Engineer: A binder tryptophan sits in a largely hydrophobic pocket on our target, the UPF0301 protein Noc_0368 from Nitrosococcus oceani.

The target sequence is: MKTMCYFRNHFLIAMPALDDVNFARTVTFICEHNQDGAMGIIINRPLSITLDQMLQHIKVKDCPQEVGEMPVFLGGPIQQERGFVLHRPIGQWETTLRVGDEVGITTSRDILDAITQGKGPPQTLIALGYAGWGPNQLEQELAENAWLSTPANSTVVFDTPYQQRWEAAAALAGVDLSRLSGEIGHA

The starting minibinder, 67 residues long, is: SRRSAFEFGLRILFGPYWEEDLNDVEALERQVRRVEEFMEEYPSFLTEFAREVLRYLRKLIRRARAQ

In silico complex, binder last:
């Protein structure tokens, strides 16, 4: 029996040379990876809209000012019109993808309703869209050195400012990304 | 291609649950069948999540029929 190496509950960290506009300088949280493919959510690309602006497009009632000012993130290039919530703790929501022991990804409306009433989970990241890889595609991209990978850390997802997440994730893998960019530029 | 079918399956599981009119029984029943088909084609991918999606869709169908 051959065991494949899969990266569920890992960060994918875009190497400095990666220039794909969808992924340059991104950190992606891999939520599932097996023989059928992979799915992940970019955690460091905020959209220019806030939660209250998103809610107006889907005809949801007004929410508390602090909640309405929450940022909304671009989770990836696929299905950008669809929203979901990364959250800690996992809680009990109608449809939650559980990733590791601490993080849930909920797609049902109950979590959104709770958030807009000020009753959501204490830590959240609201995203539109996601990233996907077909069978063997992520494995090939890793073999081509497009990405670093490291076990995910919920502190990076929820507590680290989004502007610092790329470098913070790389540091978890023992890598200083500024050195790699500088070395490429000086050769 | 397999990529197109896989991406379509992800769209099925994630659905537009925030914006969709969740009272259309026929649409919800079609969604249930699509999720069941996805689980047969990809029996190890997101399997526990897919079971939660089915349970939720069936709950929505019961609510819609009670109205």
């Amino acid at each position: 029996m051959k065991t494949m190496c899969y990266f569920r509950n890992h960060f994918l960290i875009a190497m400095p040379a990666l220039d794909d506009v969808n992924f340059a300088r991104t950190v992606t949280f891999i939520c599932e990876h097996n023989q059928d493919g992979a799915m992940g959510i970019i955690i460091n690309r905020p959209l220019s809209i806030t939660l209250d602006q998103m809610l107006q497009h889907i005809k949801v009632k007004d929410c508390p000012q602090e909640v309405g000012e929450m940022p909304v993130f671009l989770g990836g290039p696929i299905q950008q019109e669809r929203g979901f919530v990364l959250h800690r703790p996992i809680g009990q929501w109608e449809t939650t993808l559980r990733v590791g022991d601490e993080v849930g990804i909920t797609t049902s409306r109950d979590i959104l309703d709770a958030i807009t009433q000020g009753k959501g989970p204490p830590q959240t990241l609201i995203a539109l869209g996601y990233a996907g890889w077909g069978p063997n595609q992520l494995e090939q991209e890793l073999a081509e050195n497009a990405w670093l990978s490291t076990p995910a850390n919920s502190t990076v997802v929820f507590d680290t400012p989004y502007q610092q997440r790329w470098e913070a994730a790389a540091a978890l893998a023992g890598v200083d990304l500024s050195r790699l960019s500088g070395e490429i530029g000086h050769a | 291609s397999r990529r197109s079918a896989f991406e379509f399956g992800l769209r099925i599981l994630f659905g537009p649950y925030w914006e969709e009119d969740l009272n259309d029984v026929e649409a919800l029943e079609r969604q249930v069948r699509r999720v069941e088909e996805f689980m047969e084609e990809y029996p190890s991918f997101l399997t526990e999540f897919a079971r939660e999606v089915l349970r939720y869709l069936r709950k929505l169908i019961r609510r819609a029929r009670a109205q």

How do they meet?

Analyst: The binder uses its first and third helices and two loops, one carrying that tryptophan, Trp18, and the other Phe45. All structures and binding outcomes here come from computation, with nothing measured in a lab. Each round is compared with the incumbent, the best design so far.

Engineer: Binder Tyr17 touches target Thr107, while Trp18 lies among target Met54, Phe84, Val85 and Leu112 and hydrogen-bonds to nearby backbone. Would Tyr17 to Met with Trp18 to Leu hurt binding?

Analyst: Yes, it's predicted to hurt. Met17 reaches target Phe84 and Leu112, but Leu18 sits by Ile58, Glu81 and Arg82 without the hydrogen bonds. Losing the indole is a plausible cause, though the two replacements aren't separated.

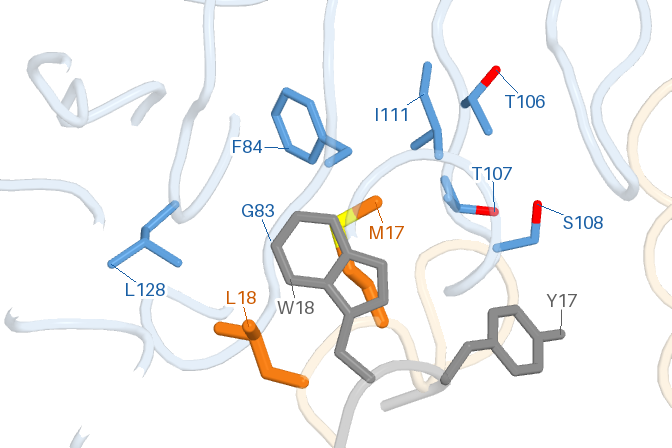
Tyr17 to Met and Trp18 to Leu near target Phe84, Thr107 and Ser108, with old side chains gray, new ones orange and target residues blue. These views use one predicted model apiece and draw its polar contacts as dashes; the text goes by what most predictions agree on, which may be fewer bonds.

Engineer: In the binder's third helix, Phe49 rests against target Thr95, Thr96, Leu97 and Thr107. Is Phe49 to Gln stronger, weaker or unchanged?

Analyst: Weaker, by prediction. Gln49 keeps only Leu97, although binder Leu10 gains target Met39. A flexible, polar amide probably covers this strand surface less well than a broad ring.

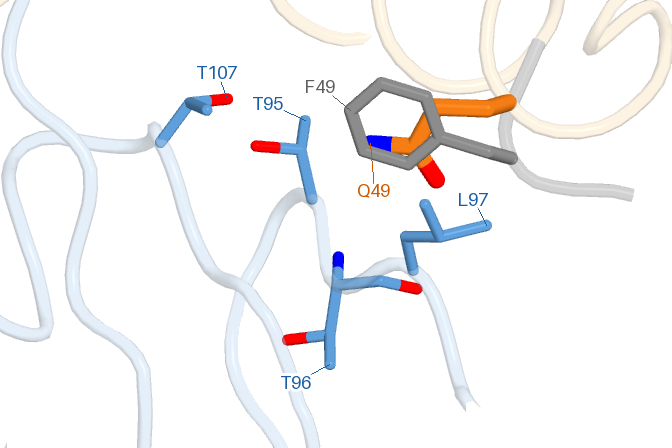
Phe49 to Gln beside target Thr95, Thr96, Leu97 and Thr107.

Engineer: The binder's loop residue Pro43 only grazes target Asp36. With Pro43 to Ala, would binding suffer?

Analyst: Yes, predicted binding suffers badly, and the variant can't be placed reliably on the target. So slight a contact doesn't explain that. Proline's restricted backbone may hold the loop in shape.

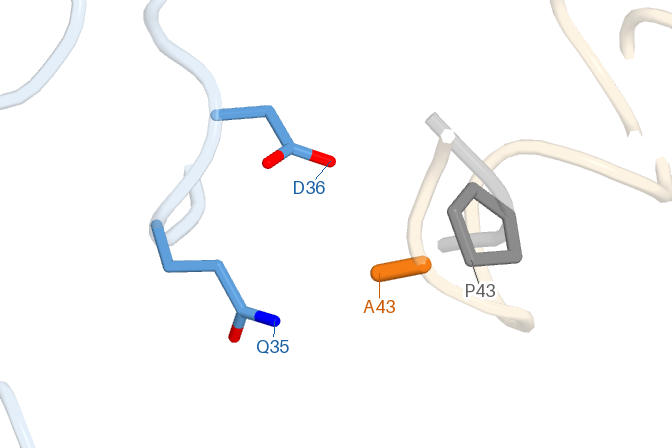
Pro43 to Ala, overlaid on the earlier pose, near target Gln35 and Asp36.

Engineer: What is expected of binder Tyr17 to His alone, changing the ring that touches target Thr107?

Analyst: Decline, and a steep one. No trustworthy bound arrangement emerges, so the new contacts are unknown. Histidine's smaller, more polar ring may suit the pocket's edge poorly.

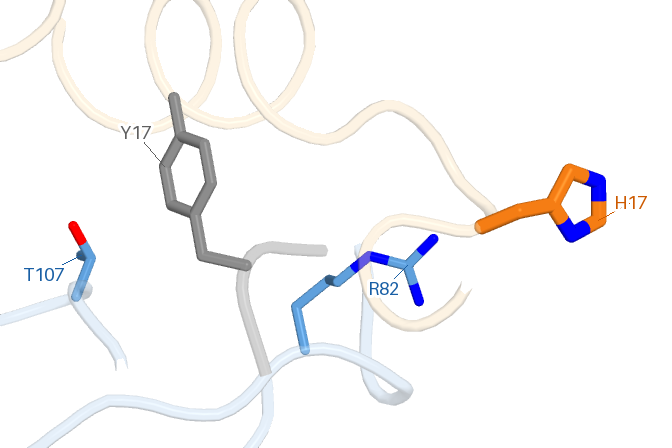
Tyr17 to His, overlaid on the earlier pose, near target Arg82 and Thr107.

Engineer: Binder Ser44 hydrogen-bonds to target Asp36 and, through its backbone, to Asn34. Does Ser44 to Val bind more tightly than the incumbent in the predictions?

Analyst: No, less tightly, as modelled. Val44 has no lasting target contact, though binder Gly15 gains a backbone bond to target Arg82. A branched, nonpolar side chain probably fits this polar spot badly. The starting design remains the incumbent.

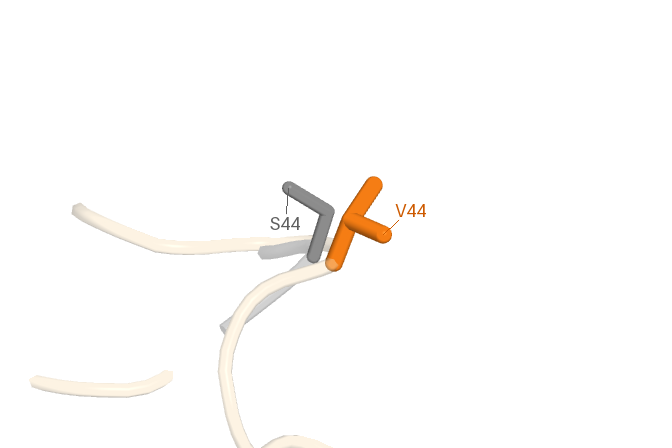
Ser44 to Val, with the old binder overlaid on the new pose and no target residue near enough to draw.

Engineer: Take those same binder residues, by target Thr107 and by Asn34 and Asp36. Does Tyr17 to Phe with Ser44 to Asn hurt binding?

Analyst: No, it's predicted to help, and both carry forward. Phe17 touches target Thr107 and Ser108, while Asn44 keeps the backbone bond to Asn34 but drops the bond to Asp36. Phenylalanine preserves a hydrophobic ring and asparagine often suits turns, so either could be responsible.

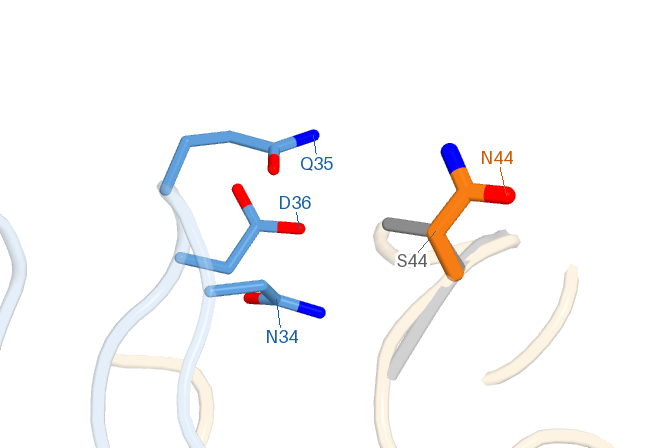
Ser44 to Asn beside target Asn34, Gln35 and Asp36.

Engineer: Arg2, in the binder's first helix, has no persistent partner on the target. Would Arg2 to Ser hurt how the binder sticks?

Analyst: No, the prediction shows no real effect. Ser2 has no regular partner either, which probably explains the indifference. The incumbent keeps Arg2.

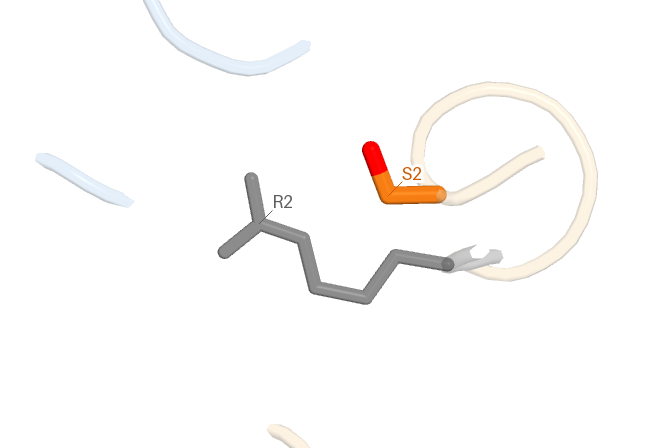
Arg2 to Ser, with no target residue near enough to draw.

Engineer: The incumbent's loop residue Glu19 forms a salt bridge with target Arg82. Where does Glu19 to Gly belong: stronger, weaker or no change?

Analyst: Stronger, as computed, so Gly19 joins the incumbent. It merely brushes target Ile58 and Arg109, but its neighbors adjust. Binder Phe14 gains contact with Arg82 and a backbone bond to Thr107, Phe17 trades target Thr107 for Glu81, and Trp18 loses its bond to target Ser108. Glycine's flexibility may let the loop settle in a way that outweighs the salt bridge.

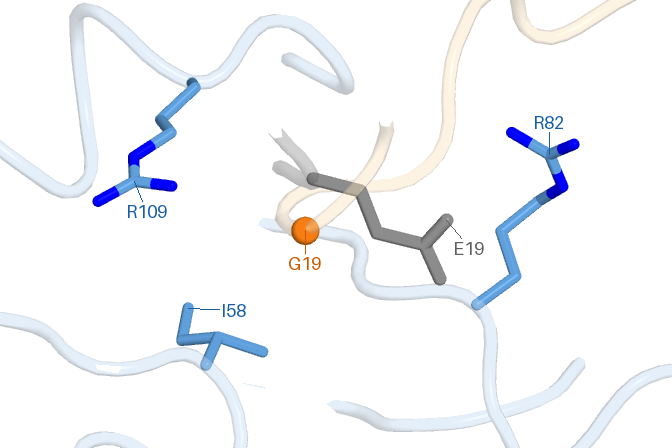
Glu19 to Gly near target Ile58, Arg82 and Arg109.

Engineer: In the binder's first helix, Arg3 lies against target Gln137 and hydrogen-bonds to it. Would binding suffer with Arg3 to Tyr?

Analyst: Yes, it's expected to suffer. Tyr3 finds no stable contact, and binder Phe14 loses its hold on target Arg82 and its backbone bond to Thr107. A stiff ring probably can't reproduce arginine's flexible reach to Gln137.

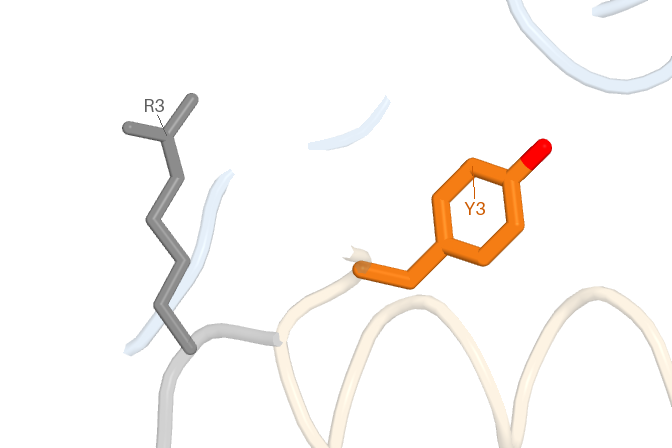
Arg3 to Tyr, with the old binder overlaid on the new pose and no target residue near enough to draw.

Engineer: Binder Phe14 nestles among target Met39, Arg82, Phe84, Thr107 and Tyr130, and binder Phe17 touches Glu81 and Arg82. What verdict describes the prediction for Phe14 to His with Phe17 to Trp?

Analyst: Decline. Both new residues touch only target Arg82, with His14 hydrogen-bonding to it, and binder Arg11 loses target Ile78. Uncovering the hydrophobic patch beneath Phe14 seems a likely cost, but the bulkier Trp17 may contribute.

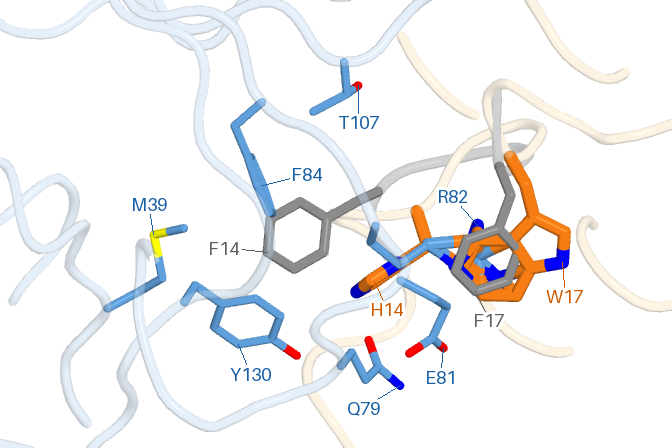
Phe14 to His and Phe17 to Trp near target Met39, Glu81, Arg82, Phe84 and Tyr130.

Engineer: Binder Trp18 still occupies its pocket, now touching target Ile126 and bonding to Thr107 and Arg109. Is Trp18 to Pro predicted to bind more tightly than the incumbent?

Analyst: No, far less tightly in the model. Pro18 makes no sustained contact, the binder shifts, and its Phe14, Gly15 and Phe17 all lose interactions. Proline lacks both the indole and a backbone NH, so it probably empties the pocket and distorts the loop.

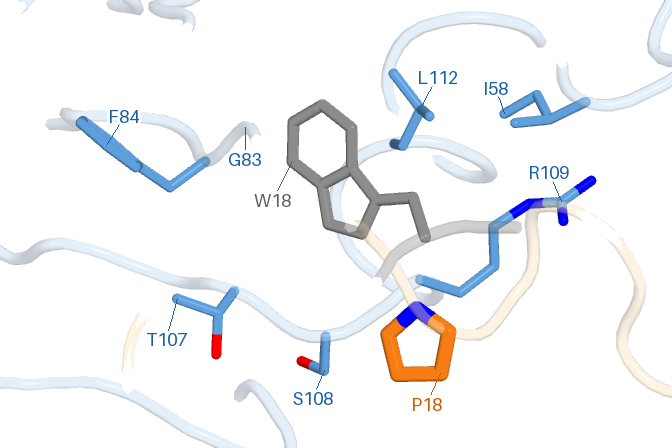
Trp18 to Pro near target Phe84, Thr107, Arg109 and Leu112.

Engineer: In the same binder loop, the backbone of Gly15 bonds to target Arg82. Does Gly15 to Leu hurt?

Analyst: Yes, it hurts predicted binding. Leu15 only skims Arg82, and binder Phe14 comes away from target Arg82 and Thr107. The loop may need a backbone bend that glycine adopts more easily.

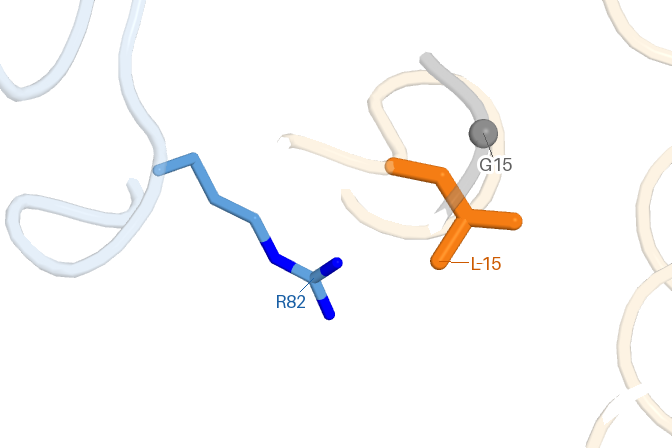
Gly15 to Leu beside target Arg82.

Engineer: In the other loop, binder Asn44 makes a backbone bond to target Asn34. Would Asn44 to Leu weaken the grip?

Analyst: Yes, it's predicted to. Yet Leu44 keeps that bond, adds one to target Asp36 and touches Gln35, so local contacts don't explain it. Farther off, binder Phe14 loses its packing with target Arg82 and its bond to Thr107. Since valine also fares worse, this position may prefer a polar side chain.

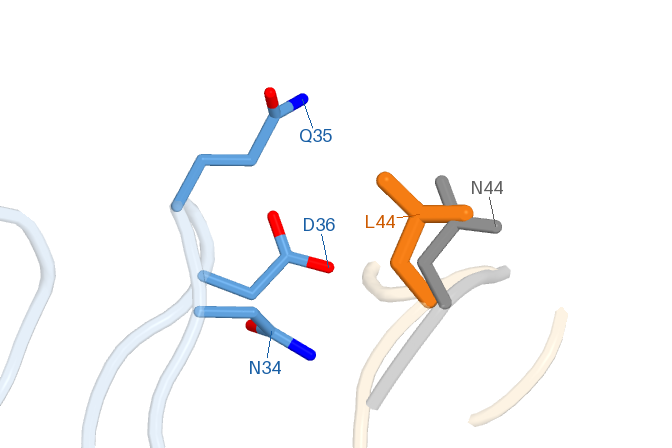
Asn44 to Leu beside target Asn34, Gln35 and Asp36.

Engineer: Arg11, in the binder's first helix, lies along target Ile78 and Gln79, with backbone bonds to Gln79 and Tyr130. If we make Arg11 to Tyr, would binding suffer?

Analyst: Yes, severely, according to the prediction. Tyr11 still touches target Gln79 and makes a backbone bond to Arg82, but Ile78 and the earlier bonds are gone. Binder Phe14 also loosens from target Arg82 and Thr107. Arginine's long, slender chain probably follows this target loop better than a ring.

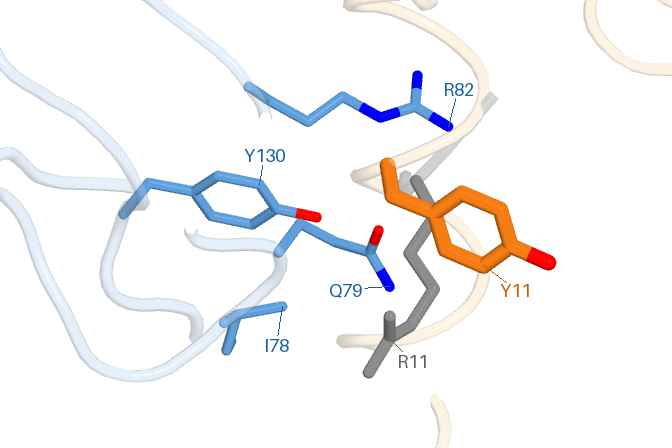
Arg11 to Tyr near target Ile78, Gln79, Arg82 and Tyr130.

Engineer: The binder's loop residue Pro16 has only glancing contact with target Arg82 and Thr107. A verdict on the computed effect of Pro16 to Asp?

Analyst: Decline. Asp16 leans on Arg82 and binder Phe17 regains Thr107, but binder Arg11 loses target Ile78 and Tyr130, and Phe14 loses packing with Arg82. Proline's stiffness may matter more than putting a negative charge beside that arginine.

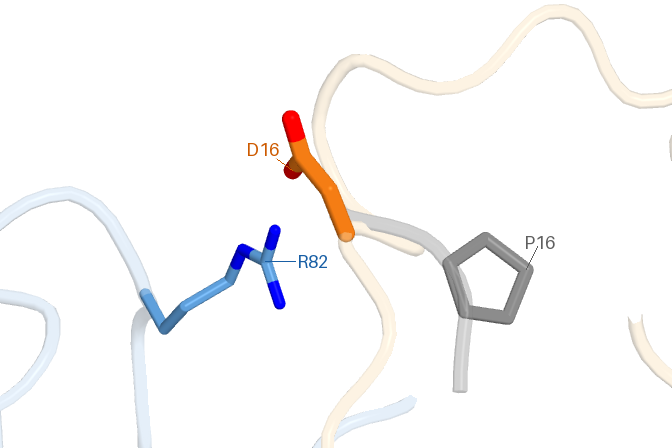
Pro16 to Asp beside target Arg82.

Engineer: Binder Tyr42, in the other loop, rests against target Asp36. Is Tyr42 to Phe expected to bind more tightly than the incumbent?

Analyst: Yes, it's predicted to bind more tightly, and it's kept. Phe42 rests against the same Asp36, so the contacts offer no explanation. Perhaps the hydroxyl was giving up water without gaining a hydrogen bond.

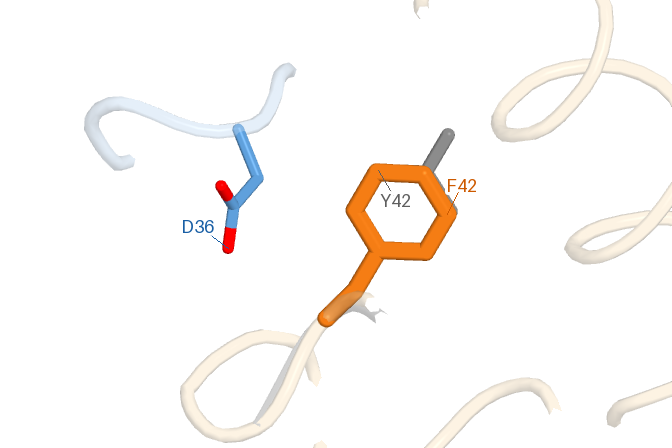
Tyr42 to Phe beside target Asp36.

Engineer: Which design is best overall?

Analyst: The one combining Tyr17 to Phe, Glu19 to Gly, Tyr42 to Phe and Ser44 to Asn. Its predicted binding is far better than the starting design's, and its interface is modelled with confidence.

Its sequence is: SRRSAFEFGLRILFGPFWGEDLNDVEALERQVRRVEEFMEEFPNFLTEFAREVLRYLRKLIRRARAQ

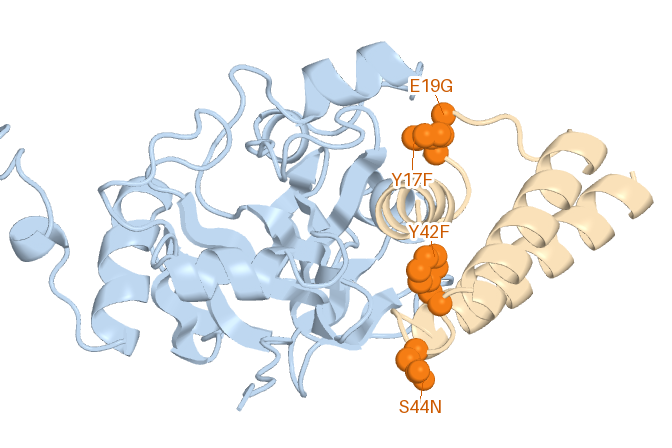
The final complex, with the target pale blue, the binder pale orange and side chains that differ from the start as orange spheres.

Engineer: What does this target want from a binder?

Analyst: The predictions favor aromatic anchors: Trp18 in the pocket lined by target Met54, Phe84, Val85 and Leu112, Phe49 across target Thr95 to Leu97, and probably Phe14 over target Met39 and Tyr130. They prefer arginine to tyrosine at binder positions 3 and 11, reaching target Gln137 and Ile78 respectively. Binder Phe45, Leu46 and Tyr56 add packing, and Glu52 and Lys59 pair with target Arg98 and Glu94, though no round tests those.

In the binder's loops, the predictions favor Gly15, Pro16, Gly19 and Pro43, probably for their backbone shapes, along with phenylalanine at 42. The best design also has phenylalanine at 17 and polar asparagine at 44, supported only as a pair. The predictions argue against shrinking the anchors, putting histidine at 17 or valine or leucine at 44, and treating a loop proline as expendable because it hardly meets the target.